Biochemist: The target is a TetR/AcrR family transcriptional regulator from Actinomycetes.

Target sequence: MARLTRVESQARTRELLIATARQLFLRDGYHATSLEKVAEAAGFSKGAVYSNFGTKDELCQTVIEAVRAEQVQAIMDAFLGDGSDEDRLAVFESWAERTIGDPGWTLLEAEFAIHAARRDPELRGKVATGGRGWVGALRFLLEEEARRRDLTLPLPAEELADALLSLGVGLGLRRAVDPALSPHALTDMIRLLLDLAPRGDRGDQGDRRPPVRPPARPRRDR

Starting minibinder: DAKKELEELLREAFEVARDPSLSDEEKLKEAEKLFKKFIELYKKFKKKKKKGGDGDDDDLEAFFMYVPQIMMAARKRVLRREARERRRR

Backbone model:
Amino acid sequence: MARLTRVESQARTRELLIATARQLFLRDGYHATSLEKVAEAAGFSKGAVYSNFGTKDELCQTVIEAVRAEQVQAIMDAFLGDGSDEDRLAVFESWAERTIGDPGWTLLEAEFAIHAARRDPELRGKVATGGRGWVGALRFLLEEEARRRDLTLPLPAEELADALLSLGVGLGLRRAVDPALSPHALTDMIRLLLDLAPRGDRGDQGDRRPPVRPPARPRRDR
Amino acid sequence: DAKKELEELLREAFEVARDPSLSDEEKLKEAEKLFKKFIELYKKFKKKKKKGGDGDDDDLEAFFMYVPQIMMAARKRVLRREARERRRR
């Protein structure tokens, strides 16, 4: 009856373990969740969990990366959606409002970051690398949105993406403790950024010209 | 270099996903073709990294995990549109 190969059966088991671990980590946090609890909740033996994951850290990192991939998908859905630039921004803002400060995710991400920072230099490196991959994805999306709007970003896209992510993390932690705080600081900053960005389509504005173009500032672009 | 080639491929995938002159079937066909190019590029990258990668290669590899979501956006739009139309019926 079971015609699955060992590889296919193990992949199915791994997927179920990750889904179960995600629920427990988001509900209970990193420290309160054990591989034993994950195995029990998923209906597998302790041995099945250990054969699929070497450590709780590996499993938790996998869960964090899965959640981040879903966040990339949600942002893509907003930017590829139908409608005006304002309609698409509104979809993104609604998603951000629901997501920034969500206690399960916010507290898990912070707890694991603190754990990695304090206890294990090798884990810390892996977490940092994963974070830079995440920033790279956000940087790409920011550049595509600016290009779609024919805007020139006022700072390098990676720096802006990193700053916006940092603001979201900080705002999220504050909102996880104080849900009455407004979620709008991030989206207001994004709107300000878009308003300040120079347009690249000066041709449509050319008959109101010509101001002399000042030279590029030599400040941080060196 | 692999990073530059990857980013151009992703930009092309984004342009396909948003091109109003392409039918849904054309978008799906182009997205699959671009994904095959991504697989070939990734194989080259892994081969070069094995020979002598550095920290920038580790960062690029971490970025690769998000690429399927970006490259397959056209397919996901078509599937969501088809699901919406089924609910209307």
């Amino acid at each position: 009856m079971a015609r699955l190969t060992r590889v296919e059966s193990q992949a199915r088991t791994r997927e179920l373990l990750i889904a179960t671990a995600r629920q427990l980590f988001l509900r209970d946090g990193y420290h309160a969740t054990s591989l034993e609890k994950v195995a029990e909740a998923a209906g597998f033996s302790k041995g099945a969990v250990y054969s699929n994951f070497g450590t709780k850290d590996e499993l938790c990192q996998t869960v964090i990366e899965a959640v981040r991939a879903e966040q990339v998908q949600a942002i893509m859905d907003a930017f590829l959606g139908d409608g005006s630039d304002e309609d698409r921004l509104a979809v993104f803002e609604s998603w951000a409002e629901r997501t920034i400060g969500d206690p399960g995710w916010t507290l898990l991400e912070a707890e694991f970051a603190i754990h990695a920072a304090r206890r294990d230099p090798e884990l810390r490196g892996k977490v940092a690398t994963g974070g830079r991959g995440w920033v790279g994805a956000l940087r790409f999306l920011l550049e595509e949105e600016a290009r779609r709007r024919d805007l020139t970003l006022p700072l390098p896209a990676e720096e802006l993406a990193d700053a916006l992510l940092s603001l979201g993390v900080g705002l999220g932690l504050r909102r996880a403790v104080d849900p009455a705080l407004s979620p709008h600081a991030l989206t207001d900053m994004i709107r300000l950024l878009l308003d300040l960005a120079p347009r690249g389509d000066r041709g449509d504005q050319g008959d109101r010209r010509p101001p002399v173009r000042p030279p590029a500032r030599p400040r941080r672009d060196r | 270099d692999a990073k530059k080639e990857l980013e151009e491929l992703l930009r092309e995938a984004f342009e396909v996903a948003r091109d109003p002159s392409l039918s849904d079937e054309e978008k799906l066909k182009e997205a699959e073709k671009l994904f095959k190019k991504f697989i070939e590029l990734y194989k080259k990258f892994k081969k070069k990294k094995k020979k002598g990668g550095d920290g920038d290669d580790d960062d690029l590899e971490a970025f690769f995990m998000y690429v399927p979501q970006i490259m397959m956006a056209a397919r996901k739009r078509v599937l969501r549109r088809e699901a919406r139309e089924r609910r209307r019926r």

Structural biologist: Every structure here, and every gain, loss or tie, is computed rather than measured.

Biochemist: I need a binder at least as good as the starting reference. Does histidine in place of Arg77, in its third helix, clear that bar?

Structural biologist: No, it is predicted to fall short. The arginine forms a salt bridge with target Asp82 and touches Leu80, hydrogen-bonding to its backbone. Histidine is shorter and mostly neutral, but this mutant has no reliable placement on the target, so its contacts are unknown.

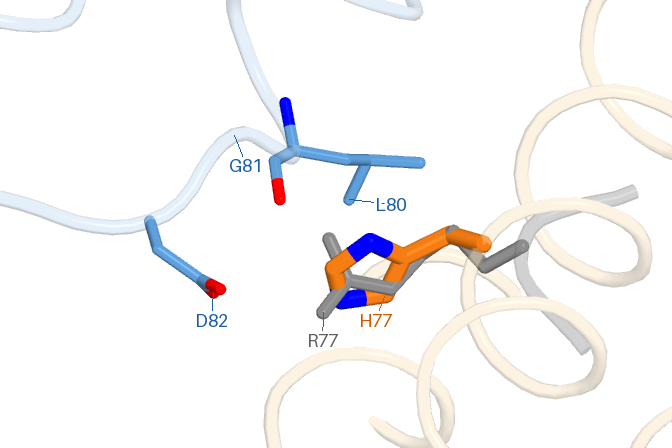
Histidine (orange) in place of Arg77 (gray), with target Leu80, Gly81 and Asp82 (blue). Only one of the repeated predictions is pictured each time, with dashes for its possible hydrogen bonds; the text counts only contacts that most of the models share.

Biochemist: How would binding shift with tyrosine in place of Ala74, in the same helix?

Structural biologist: It is expected to weaken. The alanine has no consistent target contact, and the mutant's position is uncertain, so contacts offer no explanation.

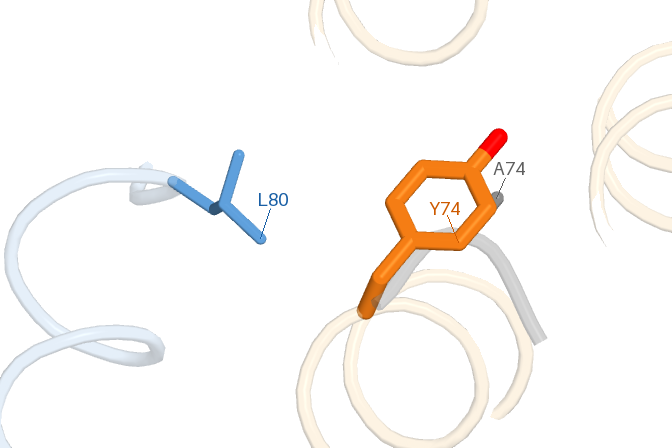
Tyrosine in place of Ala74, with target Leu80.

Biochemist: Does leucine in place of Phe63, also in helix three, strengthen or weaken the complex?

Structural biologist: It weakens it, by prediction. The phenylalanine lies against target Gly136 and Ala137, whose small size leaves room for a flat ring. Branched leucine may cover them less well, though no dependable arrangement emerges to show it.

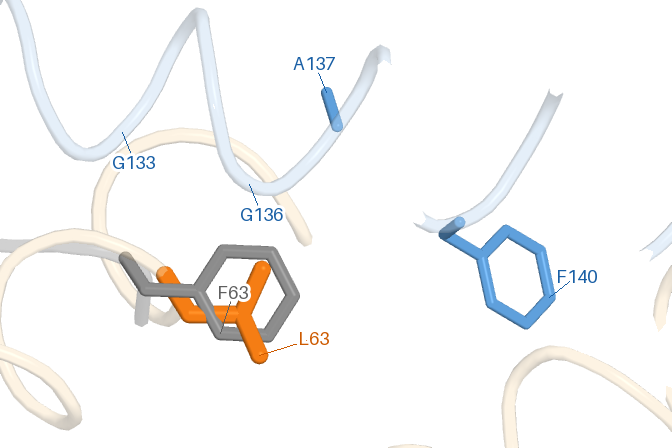
Leucine in place of Phe63, with target Gly133, Gly136, Ala137 and Phe140.

Biochemist: Is binding impaired by serine in place of Asp58 together with leucine in place of Ala73?

Structural biologist: Yes, in the model. In helix three, Asp58 only grazes target Thr129, and Ala73 brushes target Met76 and Leu80. The mutant cannot be placed with confidence, and the loss of charge cannot be separated from the added bulk.

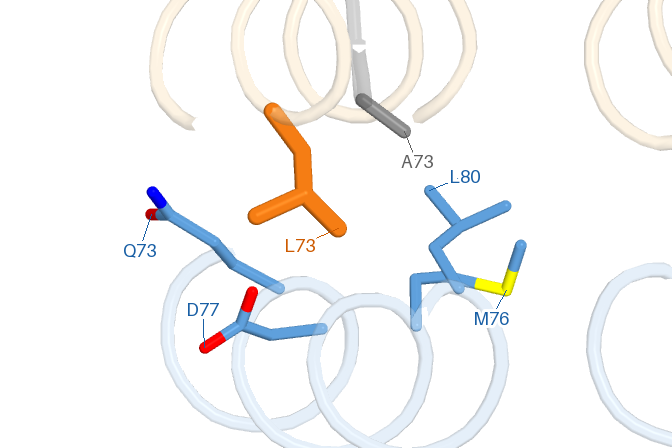
Leucine in place of Ala73, with target Gln73, Met76, Asp77 and Leu80.

Biochemist: Is binding lost with glutamate in place of Arg18, in the first helix?

Structural biologist: Predicted binding declines. The arginine rests against target Leu80 and Arg148. Reversing its charge might seem attractive beside another arginine, but the resulting complex is poorly defined. Perhaps the long side chain's packing outweighs the repulsion.

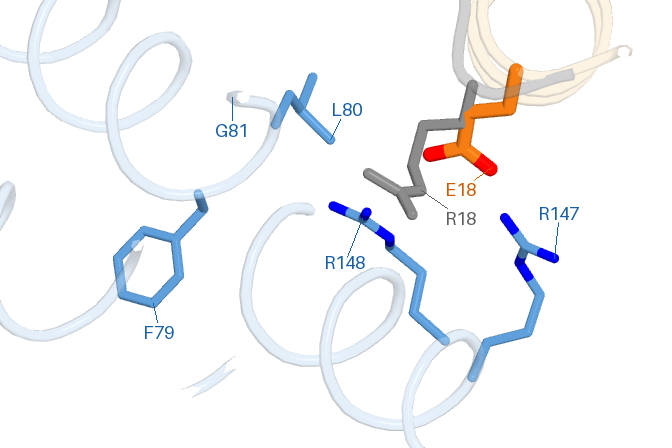
Glutamate in place of Arg18, with target Phe79, Leu80, Gly81, Arg147 and Arg148.

Biochemist: Does a mutant with histidine in place of both Phe63 and Gln69 at least match the reference?

Structural biologist: No, it is computed to be worse, with no trustworthy binding geometry. Binder Gln69 originally touches target Ala69, a turn or two along helix three from Phe63. Polar imidazole rings may suit these small nonpolar contacts poorly, but either replacement could be responsible.

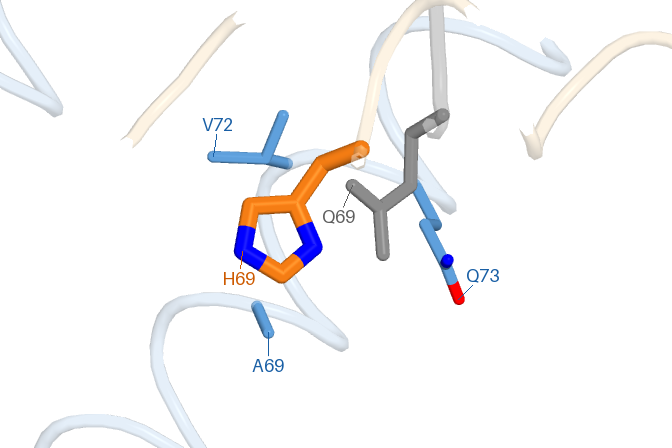
Histidine in place of Gln69, with target Ala69, Val72 and Gln73.

Biochemist: What would tyrosine in place of Phe63 do to binding?

Structural biologist: It would probably strengthen it, the model says. The ring still covers target Gly136 and Ala137, and tyrosine adds a hydrogen bond to target Arg139. Keeping the six-membered ring while offering a hydroxyl plausibly explains why it succeeds where leucine does not. This mutant becomes the reference.

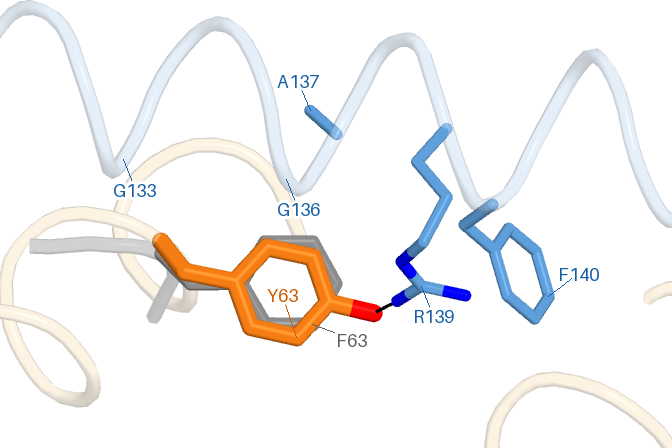
Tyrosine in place of Phe63, with target Gly133, Gly136, Ala137, Arg139 and Phe140.

Biochemist: Take phenylalanine in place of Met65 with glycine in place of Ala73. Is the complex stronger or weaker?

Structural biologist: Stronger, as modelled, and both are kept. Phenylalanine meets target Glu65 as methionine does, with a broader, stiffer surface. Glycine gives up alanine's light touch on target Met76 and Leu80, perhaps making room between the helices. Binder Arg18 also trades proximity to target Arg88 for Arg147. Neither replacement can take the credit alone.

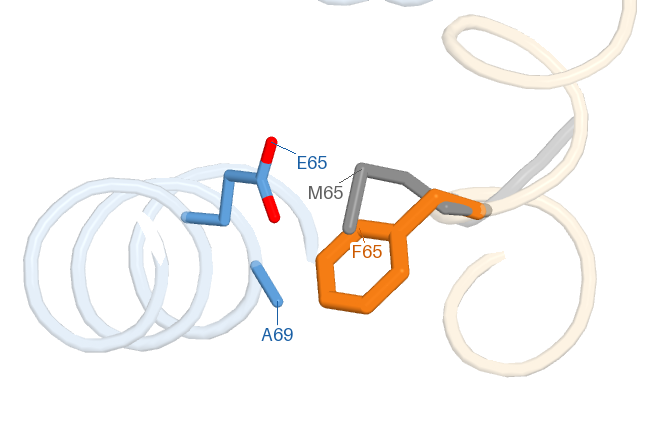
Phenylalanine in place of Met65, with target Glu65 and Ala69.

Biochemist: Does glutamine in place of Gly55, early in helix three, impair binding?

Structural biologist: Not at all; predicted binding is enhanced. Glycine makes no lasting contact, whereas glutamine reaches target Thr129 and forms a hydrogen bond. It also generally favors helices more than glycine does, so both effects could contribute. The reference now includes it.

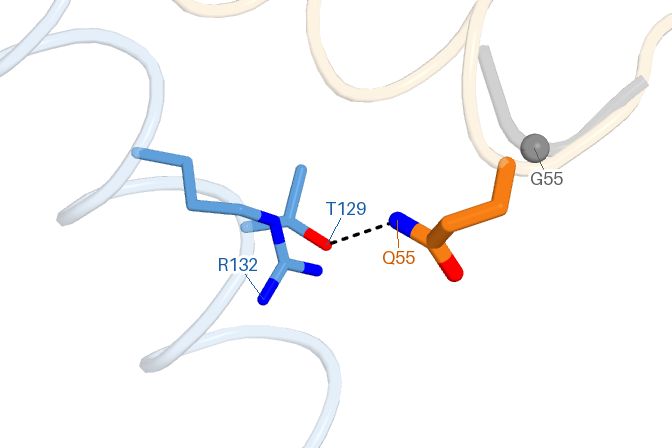
Glutamine in place of Gly55, with target Thr129 and Arg132.

Biochemist: Do we lose binding with leucine in place of Gly73?

Structural biologist: Yes, the computed binding drops. Glycine just skims target Gln73 and Leu80 in the current reference. Leucine presses against target Met76, but binder Arg77 loses its contact with Leu80, and binder Arg11 with Phe140. I infer that bulk here disturbs the wider fit, consistent with the earlier mutant carrying this leucine. Glycine stays.

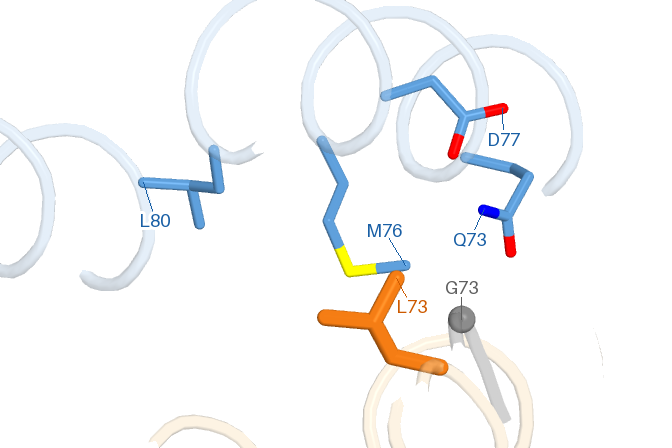
Leucine in place of Gly73, with target Gln73, Met76, Asp77 and Leu80.

Biochemist: On the present reference, does tyrosine in place of Ala74 clear the bar?

Structural biologist: Yes, it is predicted to surpass the reference, and it carries forward. Both side chains make only glancing contact with target Leu80, but binder Ile70 gains a contact with target Leu141, so the benefit may be indirect. The same replacement fares worse in the starting design, which suggests that its value depends on the intervening changes.

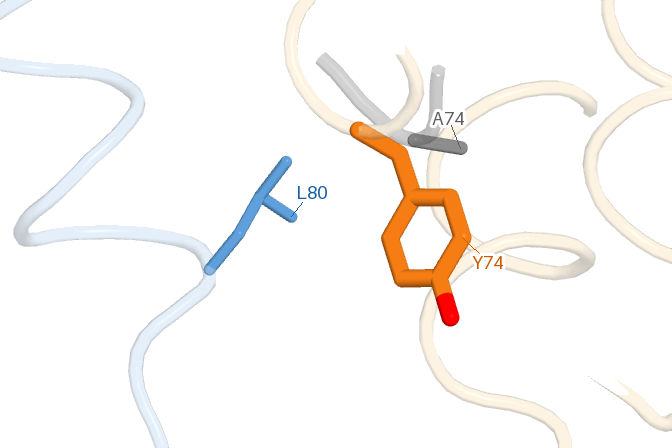
Tyrosine in place of Ala74, with target Leu80.

Biochemist: How would binding respond to serine in place of Glu15, in helix one, plus methionine in place of Tyr63?

Structural biologist: The expectation is weaker binding. Serine loses glutamate's salt bridge to target Arg147. Methionine retains target Gly136 and Ala137 and adds Gly133, but lacks the ring. Binder Arg11 and Ala17 gain contacts with target Arg147 and Leu80 respectively, while binder Ile70 leaves target Met76. Either replacement could carry the cost, and neither is kept.

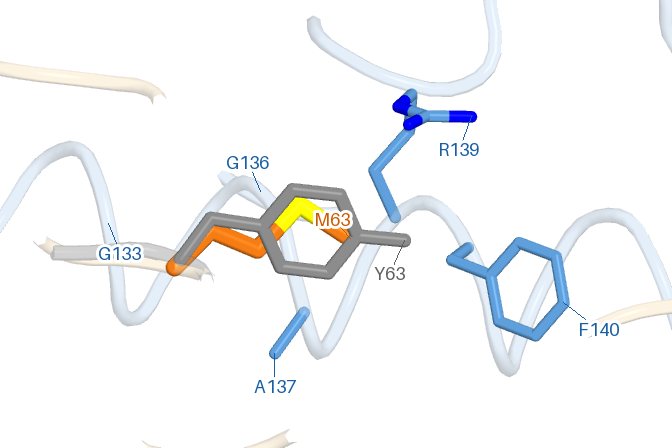
Methionine in place of Tyr63, with target Gly133, Gly136, Ala137, Arg139 and Phe140.

Biochemist: Does leucine in place of Gln69, with lysine in place of Tyr74, strengthen or weaken the complex?

Structural biologist: It greatly weakens the predicted complex. Glutamine spans target Ala69, Val72 and Gln73; leucine retains only Ala69. Lysine brushes target Gln73, where tyrosine brushes Leu80. Binder Ile70 swaps target Leu141 for Val72, binder Arg77 leaves target Leu80, and binder Arg80 loses its salt bridge to target Asp77. The pair seems to unsettle this end of helix three, so the reference stands.

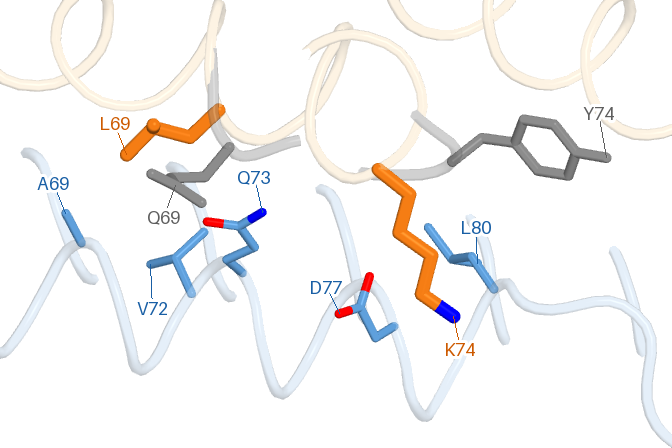
Leucine in place of Gln69 and lysine in place of Tyr74, with target Ala69, Val72, Gln73, Asp77 and Leu80.

Biochemist: Is binding impaired by tyrosine in place of Phe65 and threonine in place of Ile70?

Structural biologist: Yes, severely, according to the prediction. Tyrosine keeps target Glu65 and adds Ala69. However, isoleucine contacts target Met76, Phe140 and Leu141, while the smaller, more polar threonine reaches only Met76. Binder Gln69, Arg77 and Arg80 also lose hold of target Val72, Leu80 and Asp77 respectively. I suspect the underfilled hydrophobic patch, though threonine is not tested alone. Both are dropped.

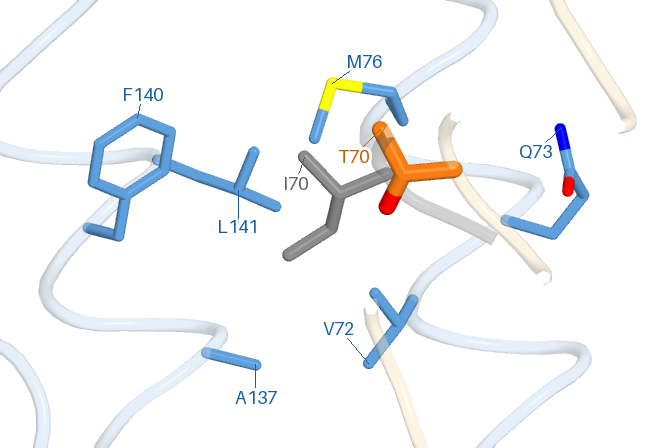
Threonine in place of Ile70, with target Val72, Gln73, Met76, Ala137, Phe140 and Leu141.

Biochemist: Is binding lost with glutamate in place of Gln69 and histidine in place of Arg77?

Structural biologist: No, the model shows a gain, and both are retained. Glutamate, shaped much like glutamine, keeps target Ala69 and Val72 but releases Gln73. Histidine preserves arginine's contact with target Leu80 and adds a hydrogen bond to target Asp77. Binder Arg11 gains target Arg147, while binder Phe14 loses Leu80 and Ile70 loses Met76. Histidine alone is unfavorable in the starting design, so the glutamate or the accumulated changes probably matter.

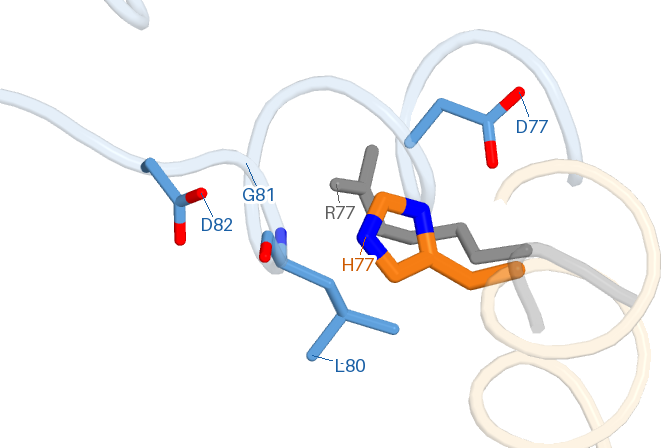
Histidine in place of Arg77, with target Asp77, Leu80, Gly81 and Asp82.

Biochemist: Which design is best overall?

Structural biologist: That last mutant, which is predicted to bind far better than the start. It carries Gln55, Tyr63, Phe65, Glu69, Gly73, Tyr74 and His77.

Final sequence: DAKKELEELLREAFEVARDPSLSDEEKLKEAEKLFKKFIELYKKFKKKKKKGGDQDDDDLEAYFFYVPEIMMGYRKHVLRREARERRRR

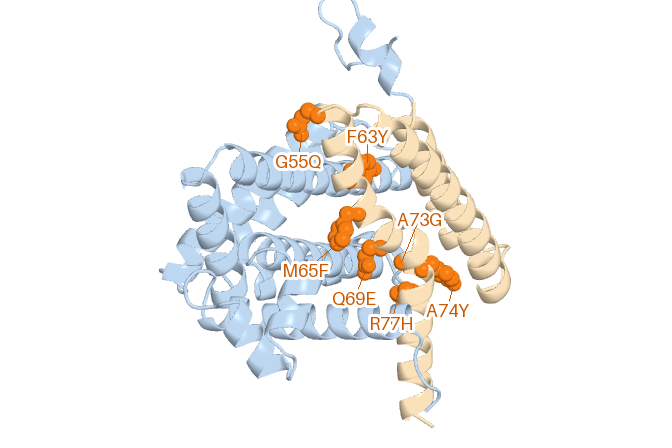
The final complex, with the target pale blue, the binder pale orange and side chains that differ from the start as orange spheres.

Biochemist: What does this target want from a binder?

Structural biologist: The predictions favor a hydrophobic center supplied by helices one and three. Binder Leu10, Phe14 and Ile70 together cover target Met76, Phe79, Phe140 and Leu141. Binder Tyr66, never varied, spans the surface from target Arg68 and Val72 to Trp134 and Ala137. Position 63 favors tyrosine over target Gly136 and Ala137, although its hydrogen bond to Arg139 is absent from the final model. Phe65 lies against target Glu65, Glu69 against Ala69 and Val72, and Tyr74 against Leu80.

Around that center, the models favor polar partners: binder Gln55 for target Thr129, Asp59 for Arg132, Glu7 for Arg139, Arg18 for Glu144, and His77 and Arg80 for Asp77.

They disfavor leucine at binder positions 63 and 73 and glutamate at 18. On evidence from paired replacements only, they also caution against a small polar residue at 70, or leucine at 69 with lysine at 74. Tyr74 and His77 appear in improved designs only alongside other changes, so neither should be assumed to help on its own.